# Mutating a nanobody against a RelE/ParE family toxin

The target was a type II toxin-antitoxin system RelE/ParE family toxin from Fastidiosibacteraceae.

Target sequence: MRNYKIKKFASESKHISDADLKETLNYFASLDDLGKQRYSLGGSLYKLKVATDNKGKSGSSRTIIVFSDGVVCYWVHCFKKNEKENFTKRELVDFKKLSSILLSLSDSDVQTLIADKKLFEVI

Starting nanobody (both chains numbered sequentially, without an antibody scheme): QVQLVETGGGLVQPGGSLRLSCAASGFNFRLSIPGWARQVPGKGLEWVSYIILINITDYQDSVKGRFTISRDNAKSTVYLQMNSLKPEDTAVYYCATNDDIGEFGEVMDSWGQGTQVTVSS

The two are predicted to dock like this:
């Protein structure tokens, strides 16, 4: 399954390793449909908690992903648990627009965005 | 290098129409989020509209139903059709784009030089 982060997420998530992102995604992807639905925001959007270890201190970040099972994951937003838990109607509309963009990308589009440093592969 | 060139501004009477065009070059237009902003005399810069892909659009409330944004990816051009123009629509109109996926509306990386639209009797 292809795994990417958009430029905005990369800027927001400097405290999160790619290994932590991959571990979280592997767990989420292993859930059955009912298990995945518990994290759903609708429209292929999911809210996931990523556990982090920052200088020996445990912590977590909230993330928003665009996910197509067995195909691709895009990490699109990162925020702390002590920040806003609920999105406004406008914010959710904007994430759904972003989902539409990302799910429409061809492999060639993805490579163009990576070359332009607008998209980054999670390694 | 990124270039955005607006055309189609001018003087028009209230109730009239204008169509603005913005020719873009120097970046991947199809994967960008182009839009329009305006500098109203005595007010700050305000967003007018933007377009995602072919048909996902958004508009400032004051222009909804009167203005229509569209794009032609083959020509790397974004348009703003402005109908039922009012004196309060008088402004310098800027074409702008954001090529960072996930940043809509208010954050733009590149701007044109602007075209004057004047709505007056």
């Amino acid at each position: 399954m292809r795994n990417y982060k958009i430029k905005k997420f990369a800027s927001e998530s400097k405290h999160i390793s790619d290994a932590d992102l991959k571990e979280t995604l592997n767990y989420f992807a292993s859930l059955d449909d009912l298990g995945k639905q518990r994290y759903s925001l609708g429209g292929s959007l999911y809210k996931l908690k990523v556990a982090t270890d920052n200088k020996g201190k445990s912590g977590s970040s909230r993330t928003i992903i665009v996910f197509s099972d067995g195909v691709v994951c895009y990490w699109v937003h990162c925020f702390k648990k002590n920040e806003k838990e609920n999105f406004t109607k406008r914010e959710l509309v904007d994430f759904k627009k972003l989902s539409s963009i990302l799910l429409s990308l061809s492999d060639s589009d993805v490579q163009t965005l990576i070359a332009d440093k607008k998209l980054f592969e999670v390694i | 290098q990124v270039q955005l060139v607006e055309t189609g501004g001018g003087l028009v009477q209230p109730g009239g129409s204008l169509r603005l065009s913005c020719a873009a070059s120097g970046f991947n237009f199809r994967l960008s989020i182009p839009g329009w902003a305006r500098q109203v005399p005595g007010k700050g810069l305000e967003w007018v509209s933007y377009i995602i892909l072919i048909n996902i659009t958004d508009y400032q409330d004051s222009v909804k139903g009167r203005f229509t944004i569209s794009r032609d990816n083959a020509k790397s051009t974004v348009y703003l059709q402005m109908n039922s123009l009012k004196p309060e629509d008088t402004a310098v109109y800027y074409c702008a784009t954001n090529d960072d996926i996930g940043e809509f509306g208010e954050v733009m990386d590149s701007w044109g030089q602007g075209t004057q639209v004047t709505v007056s009797s």

Every structure and effect on binding described here was predicted by computer and should be read as a plausible estimate, not a measurement.

## Trial 1: I56L

With I56L in CDR2, the design ranked level with the start, which remained the reference. Neither isomer gave a reliable placement on the toxin, so there were no trustworthy contacts to compare.

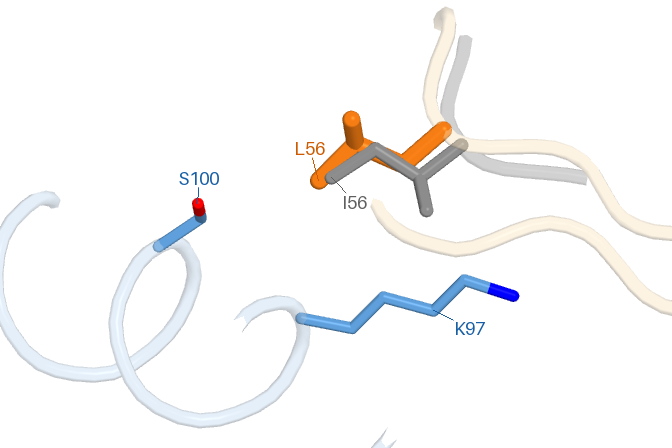
I56L, with the old side chain in gray, the new one in orange, and target Lys97 and Ser100 in blue. The close-ups each come from a single predicted structure, whose polar contacts are dashed; the text follows the consensus of the predictions, so the two can differ.

## Trial 2: L31V, L53Q, D99Q, D100E

Combining L31V in CDR1, L53Q in CDR2, and D99Q and D100E in CDR3 gave a predicted loss. The set trimmed one leucine, made another polar and removed a negative charge. The binding mode stayed uncertain, leaving the cause open.

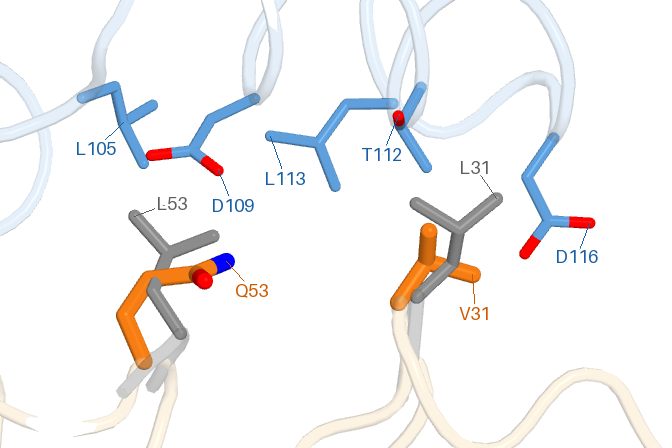
L31V and L53Q, with the old binder overlaid on the new pose, and target Leu105, Asp109, Thr112, Leu113 and Asp116.

## Trial 3: N28R, D58A

N28R in CDR1 and D58A in CDR2 together ranked worse. Both made the binder more positive, but without a dependable pose, neither could be tied to the loss.

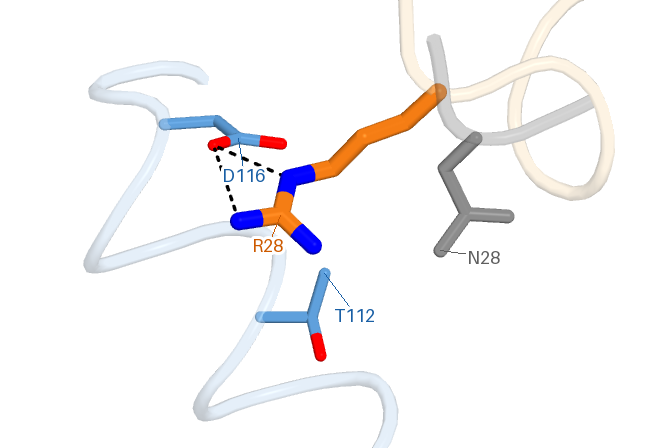
N28R with target Thr112 and Asp116.

## Trial 4: N28D, I56V, D99S, D100V

The design carrying N28D, I56V, D99S and D100V came out behind in the prediction. CDR1 gained an acid, CDR2 lost a little bulk and CDR3 gave up a pair of aspartates. The position on the toxin was again unresolved, and the start remained the reference.

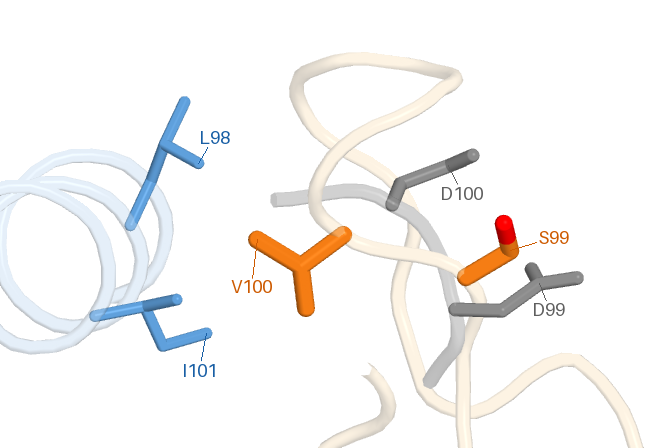
D100V and D99S, with the old binder overlaid on the new pose, and target Leu98 and Ile101.

## Trial 5: N28H

N28H alone ranked better and became the reference. With Asn28 the nanobody had no well-defined placement; now it had one, with His28 in CDR1 resting against Thr112 on a target helix. The flat imidazole ring may have offered the threonine a broader surface than the amide had, although such a small contact hardly explained the whole change.

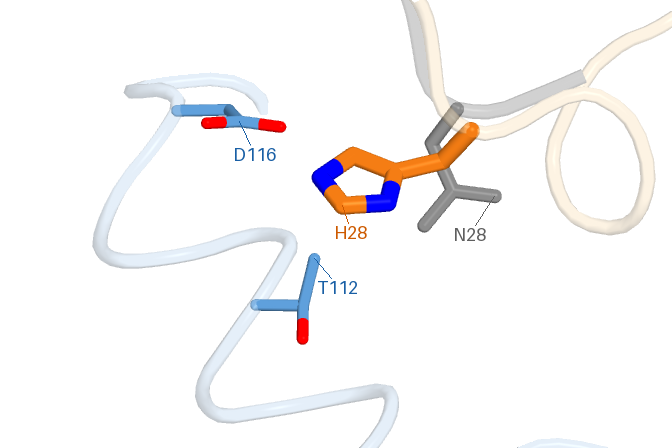
N28H with target Thr112 and Asp116.

## Trial 6: I52Y, D100N

With I52Y and D100N, the modelled interaction got stronger, and both were kept. In CDR2, Ile52 had touched target Lys97 and Ile101, whereas Tyr52 lay against Ile101 only. In CDR3, Asp100 had formed salt bridges with target Lys7 and Lys118 and leaned on the latter; neutral Asn100 hydrogen-bonded to Lys118 instead.

Elsewhere, binder His28 gained a hydrogen bond to target Asp116, and binder Ile54 met target Ser100. Binder Tyr50 lost its hydrogen bond to target Lys97, and binder Asp58 drew near the like-charged target Asp94. Giving up salt bridges was thus compatible with a predicted gain, perhaps because exposed charges are already well satisfied by water. Neither mutation could be credited separately.

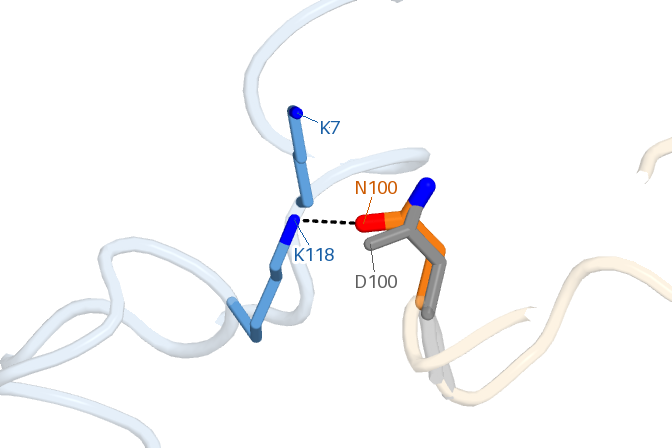
D100N with target Lys7 and Lys118.

## Trial 7: H28S, D99W, N100W, F104H

H28S, D99W, N100W and F104H produced a large predicted loss. Binder Ser28 only grazed target Thr112 and Asp116, which His28 had engaged. In CDR3, Trp99 touched target Leu113 and Lys118 but lacked the salt bridge Asp99 had made to that lysine. Trp100 exchanged the hydrogen bond to Lys118 for contact with target Leu98, Leu102 and Leu113. His104 found no lasting partner, whereas Phe104 had covered target Asp94 and Leu98.

The nanobody shifted, its Ile101 left target Leu102 and Leu113, and its Asp109 paired with target Lys118. The new aromatic surface apparently could not make up for what had been displaced.

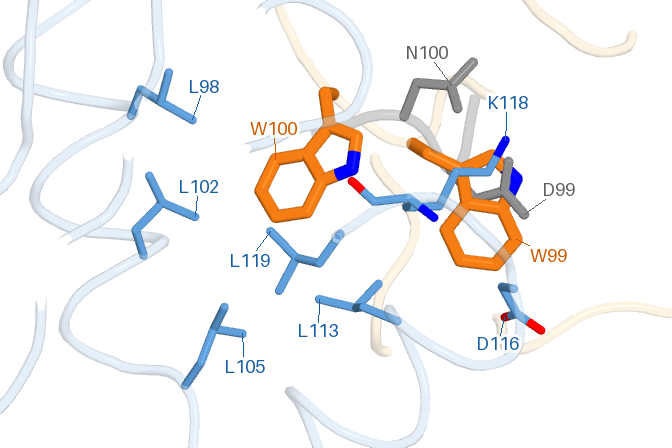
N100W and D99W with target residues including Leu98, Leu102, Leu113 and Lys118.

## Trial 8: G102L

G102L in CDR3 was predicted to stabilize the complex and was carried forward. Binder Gly102, having no side chain, had merely brushed target Ile6, Lys8 and Leu98. The leucine nestled against target Ile6, on a strand, and the helical Leu102 and Leu113. It probably filled a hydrophobic space that glycine had left open.

Nearby, binder Asp99 traded its close packing with target Lys118 for a backbone hydrogen bond, binder Asn100 settled against that lysine, and binder Ile101 met target Ile101. In CDR2, Ile54 left target Ser100 and Asp58 moved away from target Asp94.

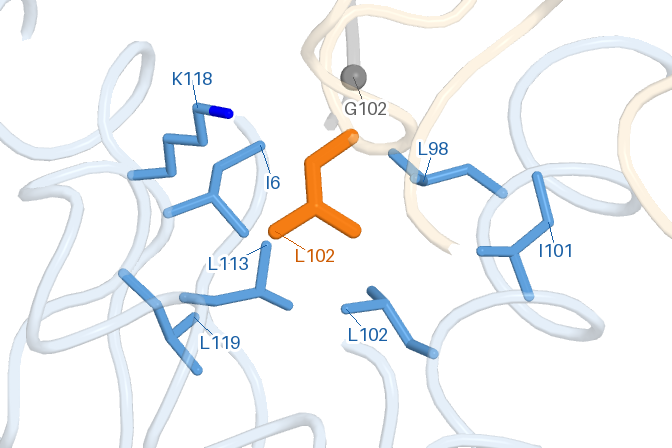
G102L with target residues including Ile6, Leu98, Leu102 and Leu113.

## Trial 9: L53Y

L53Y in CDR2 weakened the modelled interaction. Binder Leu53 had sat against target Ile101, while Tyr53 lost that contact and only skimmed target Ser104. The longer, rigid ring presumably fitted this helix surface less well than a branched aliphatic chain, so leucine stayed.

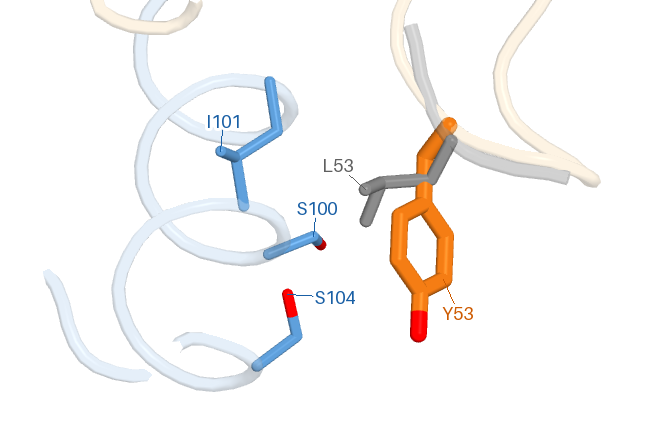
L53Y with target Ser100, Ile101 and Ser104.

## Trial 10: D58Y, N100V

The pair D58Y and N100V ranked far worse. In the reference, binder Asp58 formed a salt bridge with target Lys97, and binder Asn100 lay against target Lys118. The mutant could no longer be placed reliably. Losing the charge pair or the polar amide could each have contributed.

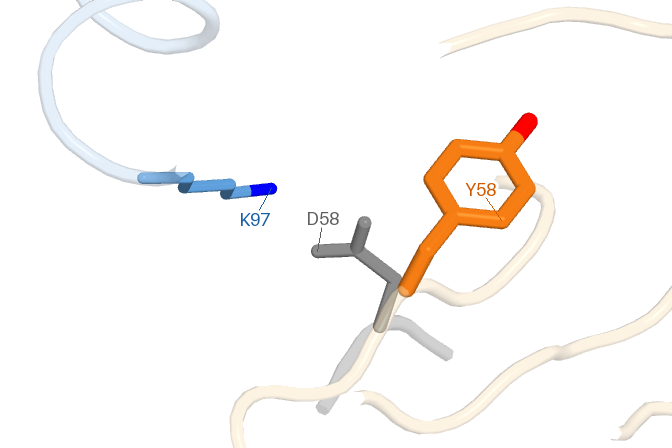
D58Y with target Lys97.

## Trial 11: L31Y, N100F

L31Y with N100F came out far behind in the prediction. Binder Leu31 had fitted against target Asp109, Thr112 and Leu113, and binder Asn100 against target Lys118. With aromatic rings at both sites, the binding mode became uncertain. Crowding was a plausible cause, though neither ring was tested alone.

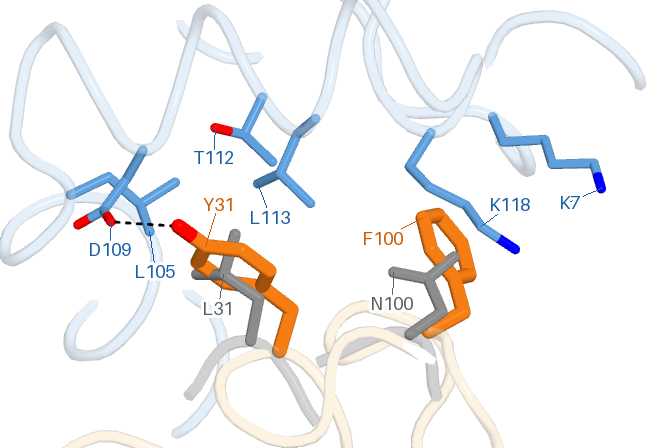
L31Y and N100F with target residues including Asp109, Thr112, Leu113 and Lys118.

## Trial 12: R30I, L53G, I56V, E103Q

Together, R30I, L53G, I56V and E103Q were predicted to destabilize the complex severely. Binder Arg30 had formed a salt bridge with target Asp109, binder Leu53 and Ile56 had contacted target Ile101 and Lys97 respectively, and binder Glu103 had scarcely reached target Lys7. No dependable pose survived. Removing a charge pair while cutting back nonpolar side chains likely cost too much at once.

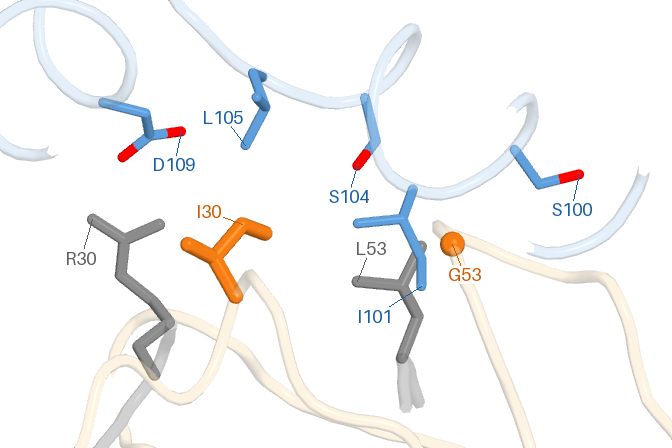
R30I and L53G with target Ser100, Ile101, Ser104, Leu105 and Asp109.

## Trial 13: F104I

F104I in CDR3 brought a predicted gain and entered the reference. Binder Phe104 had touched target Asp94, Lys97 and Ile101; Ile104 kept these and added Leu98. Binder Tyr52 also reached target Lys97, and binder Leu102 reached target Leu98, although binder Asp58 again approached target Asp94.

A compact, branched side chain seemed to suit this helix face better than a flat ring. That reading was consistent with the more polar histidine ring finding no steady contact here in trial 7.

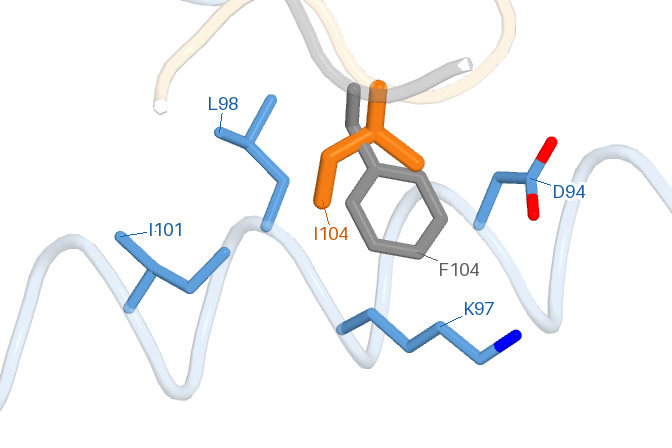
F104I with target Asp94, Lys97, Leu98 and Ile101.

## Trial 14: H28N, I54N, I101P, E106G

The combination H28N, I54N, I101P and E106G ranked better, and all four were kept. Binder Ile54 had lacked a steady partner, whereas Asn54 hydrogen-bonded to both the side chain and backbone of target Ser100 and touched target Ile101. In CDR3, Pro101 met target Leu113, where the isoleucine had met target Ile101. Gly106 gave up the salt bridge from Glu106 to target Lys8, and the restored Asn28 only brushed target Thr112.

Binder Leu31 also lost target Leu113, while binder Tyr52 and Ile104 lost target Lys97. The new hydrogen bonds, and perhaps a loop stiffened by proline, may have outweighed these losses, but no mutation was isolated. His28, helpful earlier, was dispensable in this setting.

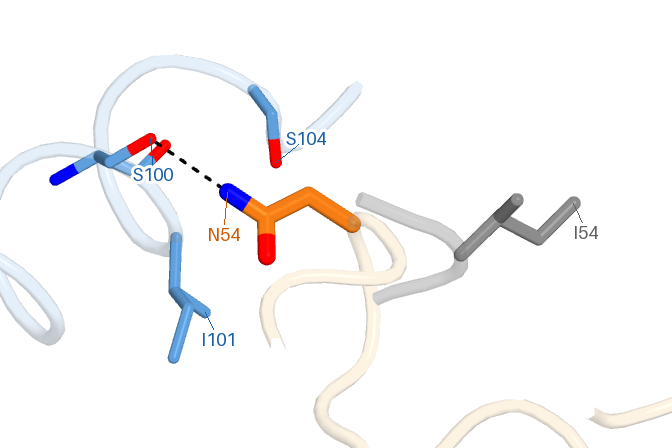
I54N, with the old binder overlaid on the new pose, and target Ser100, Ile101 and Ser104.

## Trial 15: P34L

P34L in CDR1 left the ranking essentially unchanged and was not adopted. Neither proline nor leucine made a lasting contact with the toxin, which probably explained the indifference.

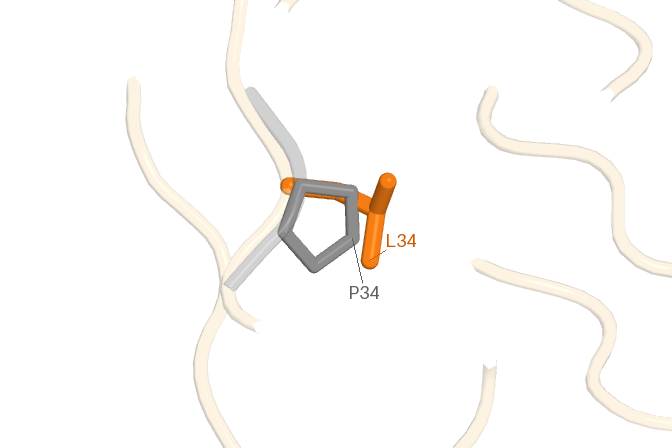
P34L, with no target residue near enough to be drawn.

## The overall best design

The design from trial 14 ranked far better than the start and had a confidently predicted interface. It carried I52Y, I54N, D100N, I101P, G102L, F104I and E106G.

Final sequence: QVQLVETGGGLVQPGGSLRLSCAASGFNFRLSIPGWARQVPGKGLEWVSYIYLNNITDYQDSVKGRFTISRDNAKSTVYLQMNSLKPEDTAVYYCATNDNPLEIGGVMDSWGQGTQVTVSS

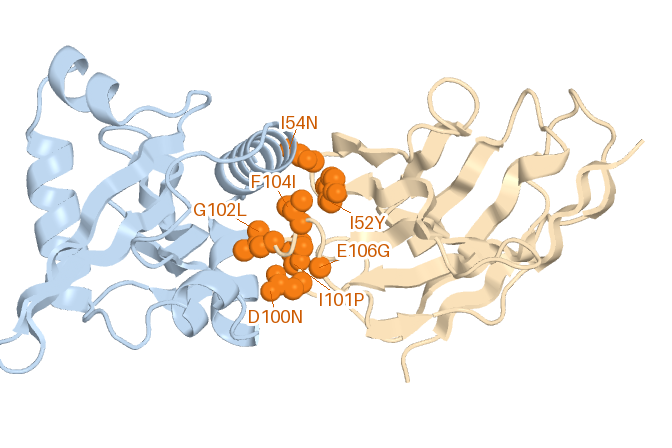
The final complex, with the target in pale blue, the binder in pale orange and side chains that differ from the start as orange spheres.

## What the predictions favored against this target

The predictions favored branched aliphatic side chains on the toxin's hydrophobic surface. The clearest evidence came from binder Leu102, against target Ile6, Leu98 and Leu102; binder Ile104, against target Asp94 and Leu98; and binder Leu53, against target Ile101. Binder Tyr52 also covered target Ile101, while binder Leu31, Ile56 and Pro101 met target Thr112, Lys97 and Leu113 respectively.

Around this core, the best design used matched charges: binder Arg30 with target Asp109, binder Asp58 with target Lys97 despite the nearby Asp94, and binder Asp99 with target Lys118. Small amides served at binder position 54, hydrogen-bonding to target Ser100, and at 100, beside target Lys118. Support for these choices came from the modelled contacts and grouped mutations, so it was less direct.

The predictions disfavored tyrosine at binder position 53 and, less specifically, combinations that put aromatics at 31, 99 or 100 or removed the charges at 30, 58 or 99. Salt bridges to target Lys7 and Lys8 appeared expendable, and leucine at binder position 34 offered no predicted benefit.